The target is an ABM domain-containing protein from Roseobacteraceae.

Target sequence: MFIRRTTYRLKPDIDQPGFERDMRANIRPEAFEGFVSAAHVPNDDGSWTVVALWETKVEAMAALPRIRAEWDKVQHQLTAPPIVETAGVGVWEPG

Starting antibody Fv, numbered sequentially along each chain: VH: EVQLVESGGGLVQPGGSLRLSCAASGLTSSKRSMRWVRQAPGKGLEWVSLISRNGYAFYADSVKGRFIISRHNSKNILYLQMNSLRAEDTAVYFCARREVPPGLDVWGQGTAVTVSA VL: DIQLTQSPSFLSASVGDRVTITCRASQGISPLLAWYQQKPGRAPKLLIYASSKLLSGVPSRFSGSGSGTVFTLTISSLQPEDFATYYCQQAFVAPFTFGQGTKLEIK

Predicted complex (target, then binder):
């Protein structure tokens, strides 16, 4: 299992649930080999983090250029460029 | 470990319908995407359809609108409903899945479908 | 859709020969390319995944390489059981297309 985190902040007039729906539809992550799940998680400072879980790092990194291209298209809805962080997960079994 | 067995193949006339099944045994989870791959007599492998772990379906252009992939997670059965069948749909149909590597490491033995007048 | 073109489509070779099969993708898929072996009347068998990683139980005479859009499968010394048809498949994004196949026959 491999986790990628992308932290972003929406401009004040952007609807959070609508943004999430549109990003999921535009990326179509289910079409990529190795995708497991993703969630948008609010942070205390008003930013949000997408936590994306993949079967392997290789698959997550192979998809990154296409996913980054979709973030580039919505940059005008964000207060700053999104911050992408990568982390490996040895074993993660959600209960 | 995981074994896949296809069934439901047979002889059918053009325009007819047929439902293929793929039963999985030895599964520890139903969280994997499942695929149908076909091979016409004397021809190569053709990817037909996929259902993701979350239930999203994808199809080859050649079957889109005619074939419907689905599954019953509690019974570990994958289905392919084939409608409006054509002679070019004649093939052996395999079900396959990924267990470990990014590749199809588990395959069934296939079920034959013949579409002929 | 990502198209895969294998070359050659047909190869005649002798036991002990070294052979190389090439797969060209219409778009970048690196490294998510898989190789399969198929014998007549049998299901395909995965050999190589992620371009170069050998599946457990596959003989070490099989190897894979390549990146971007060009990938190769090499058999370093052919054995009688290696005469089969070989397929590449991109394992990156749906639709997960296959190459047209390479039939390897004994000379």
């Amino acid at each position: 299992m491999f986790i990628r985190r992308t932290t972003y902040r929406l401009k004040p007039d952007i609807d959070q649930p609508g943004f999430e729906r549109d990003m999921r539809a535009n990326i179509r992550p289910e079409a990529f080999e190795g995708f497991v799940s993703a969630a948008h998680v609010p942070n205390d400072d008003g930013s949000w983090t997408v936590v994306a879980l993949w079967e392997t790092k290789v698959e997550a990194m192979a998809a990154l250029p296409r996913i980054r291209a979709e973030w580039d298209k919505v940059q005008h809805q964000l207060t700053a460029p999104p911050i992408v962080e990568t982390a490996g997960v040895g074993v993660w079994e959600p209960g | 470990e995981v074994q896949l067995v296809e069934s439901g193949g047979g002889l059918v006339q053009p325009g007819g319908s047929l439902r293929l099944s793929c039963a999985a045994s030895g599964l520890t989870s139903s969280k994997r995407s499942m695929r149908w791959v076909r091979q016409a007599p004397g021809k190569g492998l053709e990817w037909v359809s996929l259902i993701s772990r979350n239930g999203y379906a994808f199809y080859a252009d050649s079957v889109k609108g005619r074939f419907i992939i689905s599954r019953h997670n509690s019974k570990n059965i994958l289905y392919l409903q084939m409608n409006s069948l054509r002679a070019e749909d004649t093939a052996v149909y395999f079900c396959a899945r990924r267990e470990v590597p990014p590749g199809l490491d588990v395959w069934g033995q296939g079920t034959a479908v013949t579409v002929s007048a | 859709d990502i198209q895969l073109t294998q070359s050659p489509s047909f190869l005649s070779a002798s036991v002990g020969d070294r052979v190389t099969i090439t797969c060209r993708a219409s778009q970048g898929i690196s490294p998510l390319l898989a190789w399969y072996q198929q014998k007549p009347g049998r299901a395909p068998k995965l050999l190589i995944y992620a371009s170069s990683k050998l599946l457990s139980g596959v003989p070490s005479r099989f190897s894979g390489s390549g990146s971007g859009t060009v990938f190769t499968l090499t058999i370093s010394s052919l054995q009688p059981e290696d005469f089969a048809t070989y397929y590449c498949q991109q394992a990156f994004v749906a639709p997960f297309t296959f190459g047209q196949g390479t039939k390897l026959e004994i000379k």

All structures and outcomes here are computed predictions, not measurements.

The first design edits the starting reference with heavy S52N, Y56H and A57I. Heavy S52 hydrogen-bonds to target E30, heavy Y56 lies against it, and heavy A57 has no lasting contact. The design ranks about level and is set aside. Heavy H56 still meets target E30 and heavy N52 bonds to its backbone, perhaps offsetting a bond lost from heavy N54.

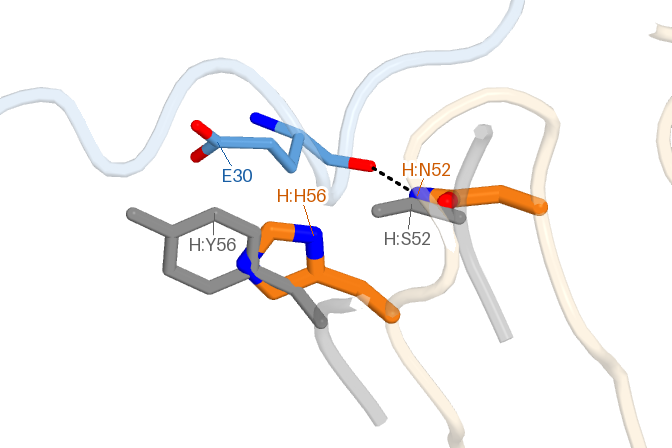
Heavy Y56H and S52N beside target E30, with old side chains gray, new ones orange and target residues blue. These views use one predicted model apiece and draw its polar contacts as dashes; the text goes by what most predictions agree on, which may be fewer bonds.

Next come heavy N54G, heavy P102F and light F92V, replacing residues that touch, respectively, target E30, target E59 and a target patch of F32, A62, A63 and R66. This design ranks far lower, with no reliable binding arrangement predicted. Valine may be too short for that patch, but the edits cannot be separated.

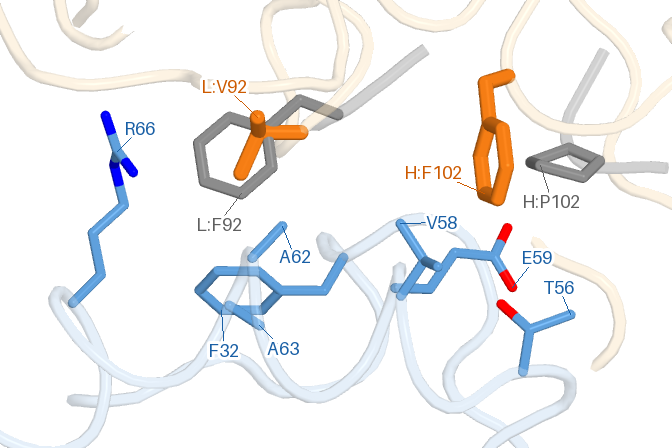
Light F92V and heavy P102F near target F32, E59, A62 and R66.

Heavy Y56I changes a contact with target E30, while light F92Y and F96Y add hydroxyls to rings touching the F32 patch and target E33, respectively. The result ranks lower. Light Y96 gains backbone hydrogen bonds, but light Y92 loses target A63 and R66, and heavy S52 and N54 release target E30. These losses probably outweigh the gain.

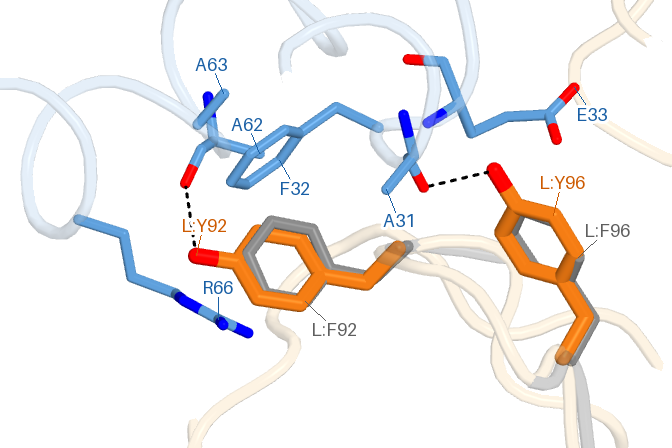
Light F92Y and F96Y near target A31, F32 and E33.

Heavy Y56H, at target E30, is now combined with heavy P102R, at target E59, and light A91V, where alanine grazes target E33. The combination ranks far lower. Heavy R102 finds no stable partner despite the acidic surface, and light Q27 loses its bond to target R66. A complementary charge evidently does not guarantee a salt bridge.

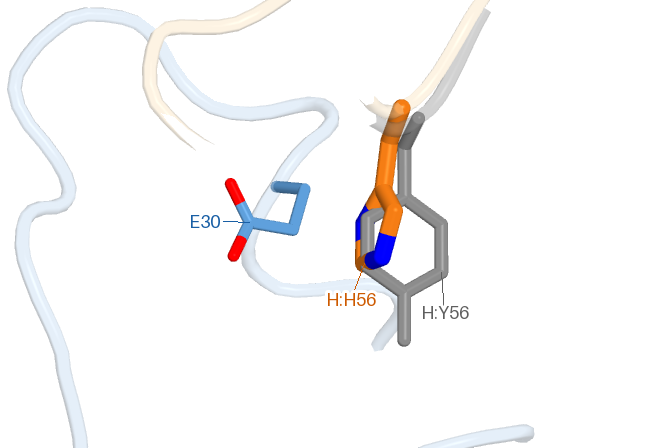
Heavy Y56H beside target E30.

The next design makes heavy A57I, away from the target, heavy R98K and light V93I. Heavy R98 forms salt bridges with target E33 and E59, and light V93 touches target A31 and F32. It ranks higher and becomes the reference. Heavy K98 also pairs with target E55, suggesting that lysine fits this acidic cluster well. Light I93 keeps the same partners, and heavy Y56 gains a hydrogen bond to target R24, although bonds to target E30 disappear.

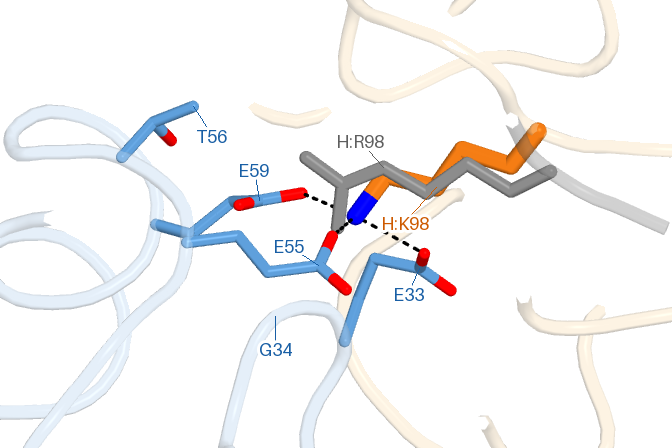
Heavy R98K among target E33, E55 and E59.

Heavy R32Y replaces a residue now without lasting contact, heavy Y56H alters the partner of target R24 and E30, and light F92L changes the ring on the F32 patch. The ranking is essentially unchanged, so the reference stays. Light L92 covers most of the patch, suggesting that aromaticity is dispensable there. Heavy H56 loses target R24.

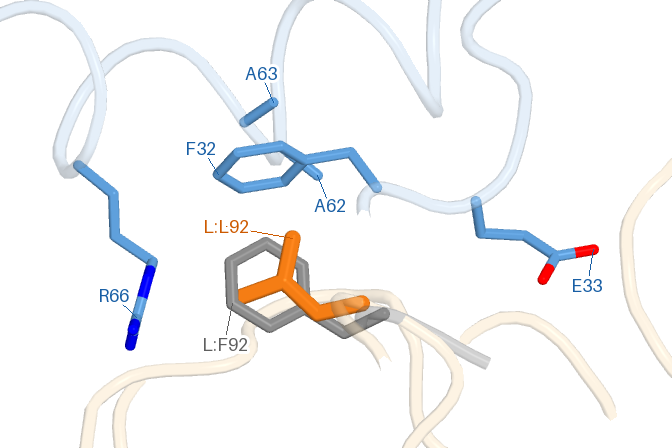
Light F92L against target F32, A62, A63 and R66.

Light P31R, F92A and I93L edit residues resting on target V58, the F32 patch and target A31 and F32, respectively. Together they rank far lower. Light L93 preserves its contacts, but light R31 finds none, and light A92 keeps only the backbone bond to target E33. Lost hydrophobic packing is the likely cost.

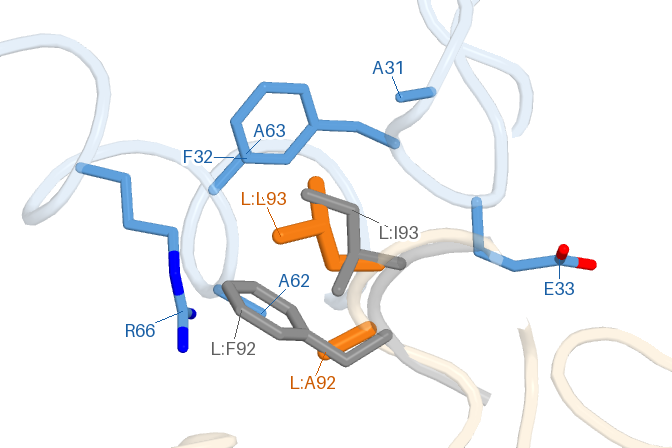
Light F92A and I93L near target A31, F32 and A62.

Heavy Y56H, at target R24 and E30, is tried with heavy K98D, in the acidic cluster, and light F96T, at target E33. The design ranks far lower and yields no dependable model of the complex. Aspartate would face target glutamates, making repulsion a plausible cause.

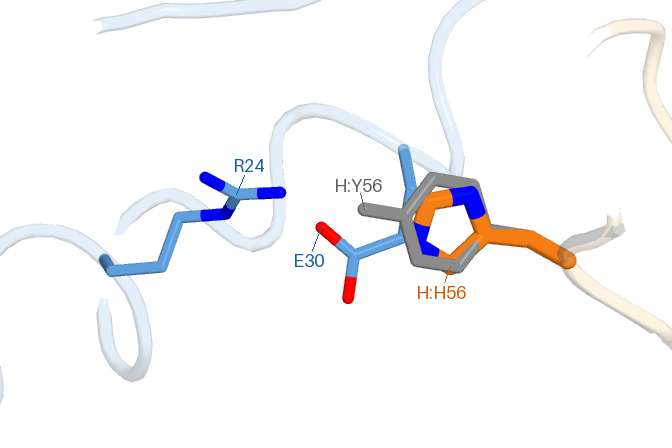
Heavy Y56H near target R24 and E30, overlaid on the reference's pose.

Heavy Y56F removes the hydroxyl at the target R24 contact, heavy K98R restores arginine in the acidic cluster, and light L32E replaces a leucine lying on target V58, E59 and A62. This too ranks far lower, its placement uncertain. The starting design accommodates that arginine, so suspicion falls more on the new acid beside target E59.

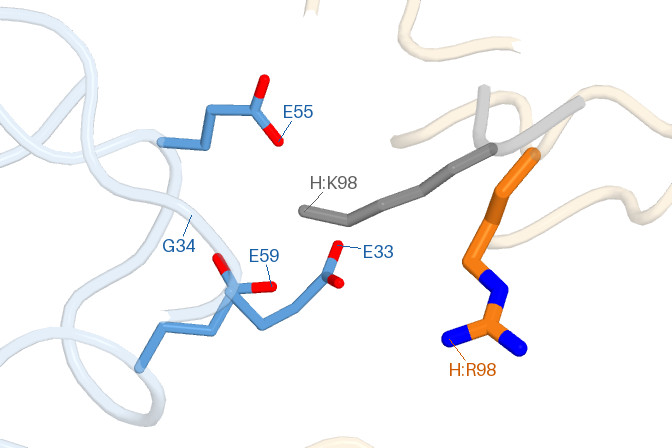
Heavy K98R near target E33, E55 and E59, overlaid on the reference's pose.

Light L32Y and F92I reshape the residues around target A62, and light A94M enlarges one whose backbone bonds to target A31. The design ranks far lower, and no trustworthy arrangement emerges. Crowding is possible, but no contacts confirm it.

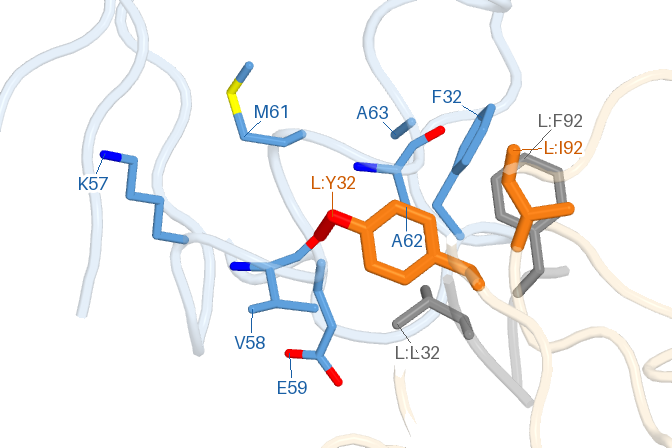
Light F92I and L32Y near target F32, V58, E59 and A62.

Heavy S52N, at a position now without contact, joins heavy R53I and light F92L. Heavy R53 touches target V36 and pairs with target E55, while light F92 covers its patch. Ranking higher, this design becomes the reference. Heavy N52 bonds to the backbone of target E30, light L92 holds target F32, A62 and R66, and light Q27 regains target R66. Heavy I53 only brushes the target, so the arginine's salt bridge appears expendable.

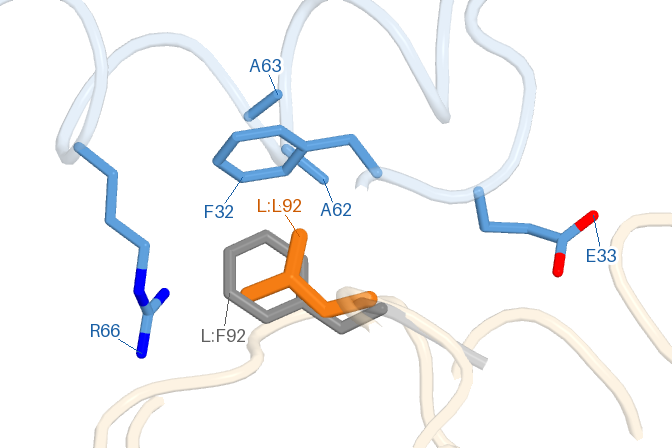
Light F92L against target F32, A62 and R66.

Heavy N54A removes a side chain bonded to the backbone of target V36. It comes with heavy Y56H, at target R24 and E30, and light P31I, at target V58 and A62. The design ranks about the same and is not kept. Both heavy-chain hydrogen bonds vanish and light I31 keeps only target V58. New packing by heavy I53 and light S30 may compensate.

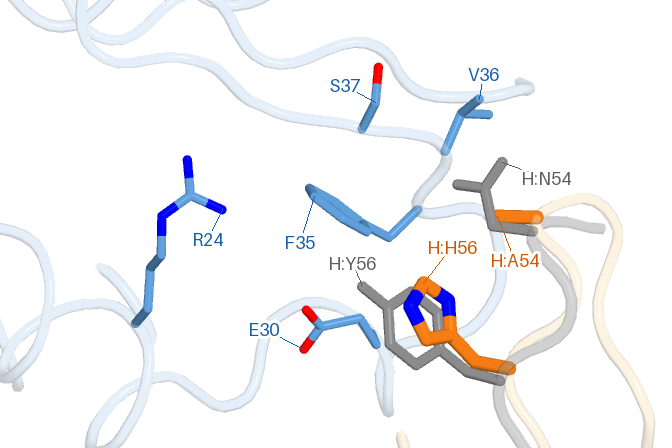
Heavy Y56H and N54A near target R24, E30 and V36.

Heavy N54A, at target V36, is next paired with heavy E99D, which has no lasting contact, and heavy P102G, where proline rests on target E59. This ranks higher and is carried forward. Heavy A54 packs against target V36, the backbone of heavy G102 bonds to target E59, and heavy P101 settles onto target V58 and E59. Unlike proline, glycine offers a backbone NH and flexibility, which may let the loop fit closer.

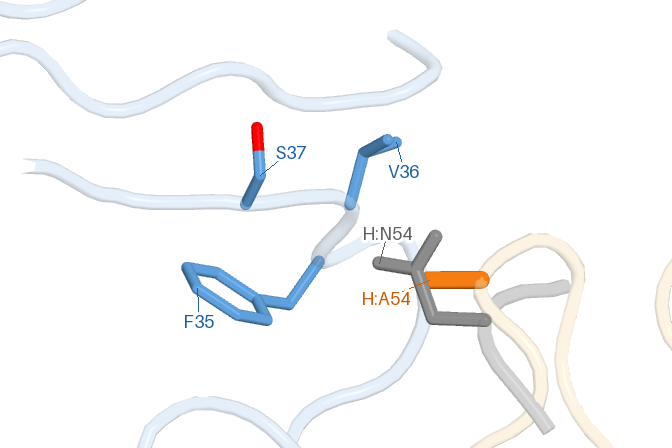
Heavy N54A near target F35, V36 and S37.

Heavy N52T and light A91K change residues that graze target E30 and E33, respectively, while light I93V shortens the contact with target A31 and F32. The result ranks lower. Light K91 forms a salt bridge with target E33, but heavy A54, Y56 and P101 each lose a contact, perhaps because the added bulk shifts the interface.

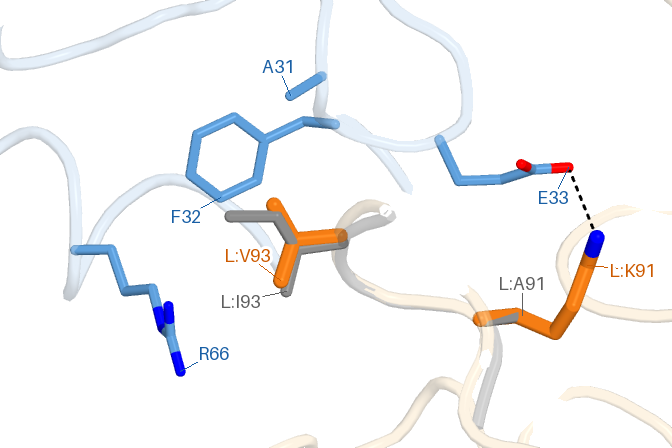
Light I93V and A91K near target A31, F32 and E33.

Light P31W, L92D and F96K replace nonpolar residues at target A62, the F32 patch and target E33, respectively. The design ranks lower. Light W31 reaches target M61, light D92 pairs with target R66, and light K96 with target E33. Yet light D92 gives up target F32 and A62, suggesting that salt bridges repay lost packing poorly here.

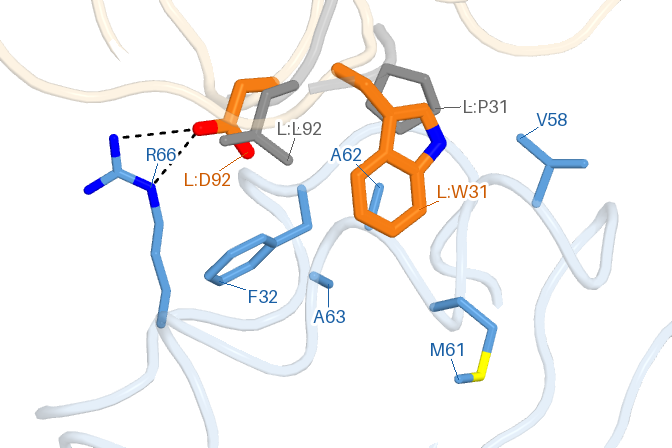
Light L92D and P31W near target F32, M61, A62 and R66.

Heavy R35S removes a salt-bridge partner of target E33, heavy N52G trims a glancing contact with target E30, and light I93W enlarges the residue on target A31 and F32. This ranks far lower. Light W93 extends to target R28 and R66, but heavy S35 and G52 hold nothing, and the bonds from heavy Y56 and G102 disappear. The missing arginine is a likely contributor.

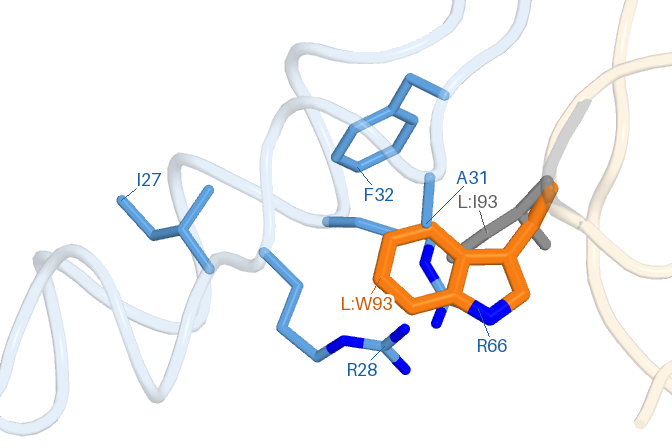
Light I93W near target R28, A31, F32 and R66.

Heavy R35H also edits that partner of target E33, alongside heavy P101M, at target T56, V58 and E59, and light A94I, at target A31. Again the design ranks far lower. Light I94 adds packing, but heavy H35 misses target E33, heavy M101 loses target T56, and heavy G102 loses its bond. Histidine, shorter and mostly neutral, probably cannot stand in for arginine.

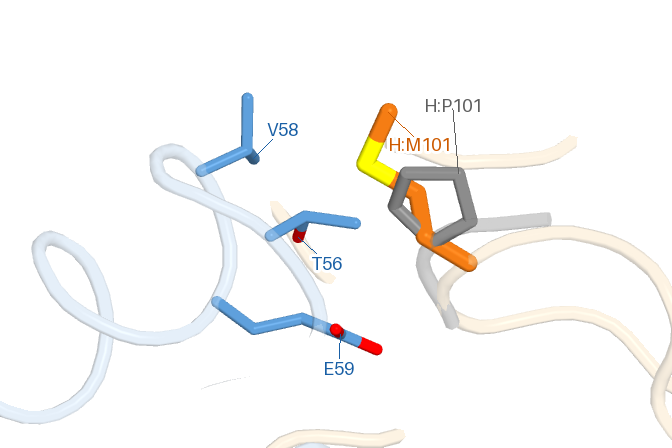
Heavy P101M against target T56, V58 and E59.

Heavy N52W and F58Y enlarge residues beside target E30, and light L92R puts a charge on the F32 patch. The design ranks far lower. Heavy W52 touches target A31 and heavy Y58 keeps its partners, but light R92 retains only its backbone bond. Lost packing and repulsion from target R66 could both contribute.

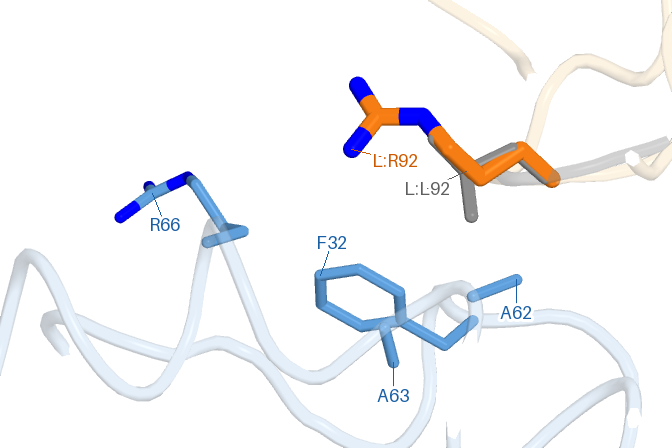
Light L92R near target F32, A62, A63 and R66.

The best design carries heavy S52N, R53I, N54A, A57I, R98K, E99D and P102G, with light F92L and V93I. It ranks far higher than the start, and its interface is predicted with confidence.

Final sequence: VH: EVQLVESGGGLVQPGGSLRLSCAASGLTSSKRSMRWVRQAPGKGLEWVSLINIAGYIFYADSVKGRFIISRHNSKNILYLQMNSLRAEDTAVYFCARKDVPGGLDVWGQGTAVTVSA VL: DIQLTQSPSFLSASVGDRVTITCRASQGISPLLAWYQQKPGRAPKLLIYASSKLLSGVPSRFSGSGSGTVFTLTISSLQPEDFATYYCQQALIAPFTFGQGTKLEIK

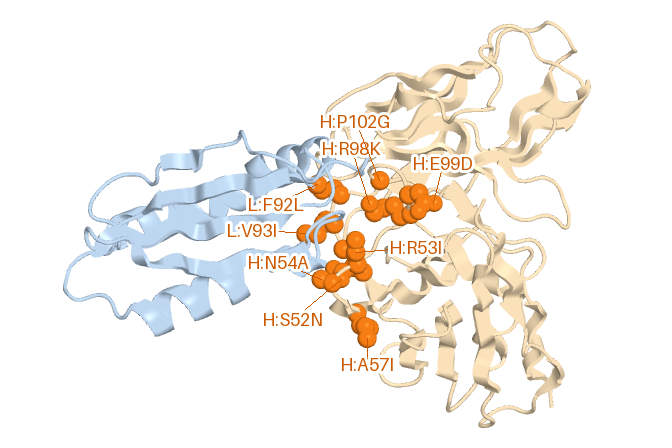
The final complex, with the target pale blue, the binder pale orange and changed side chains as orange spheres.

Although no edit is tested alone, the predictions favor positive charge from heavy R35 and K98 against target E33, E55 and E59, with heavy P101 and G102 fitting closely at target E59. They favor nonpolar side chains on the neighboring surface: leucine at light 32, leucine or phenylalanine at light 92, isoleucine at light 93 and phenylalanine at light 96. Light L92 and A94 also supply backbone bonds to target E33 and A31, while heavy Y56 and F58 cover target E30. The predictions argue against removing heavy R35, placing acids near the target's glutamates, enlarging light A91, or making light 92 small or charged.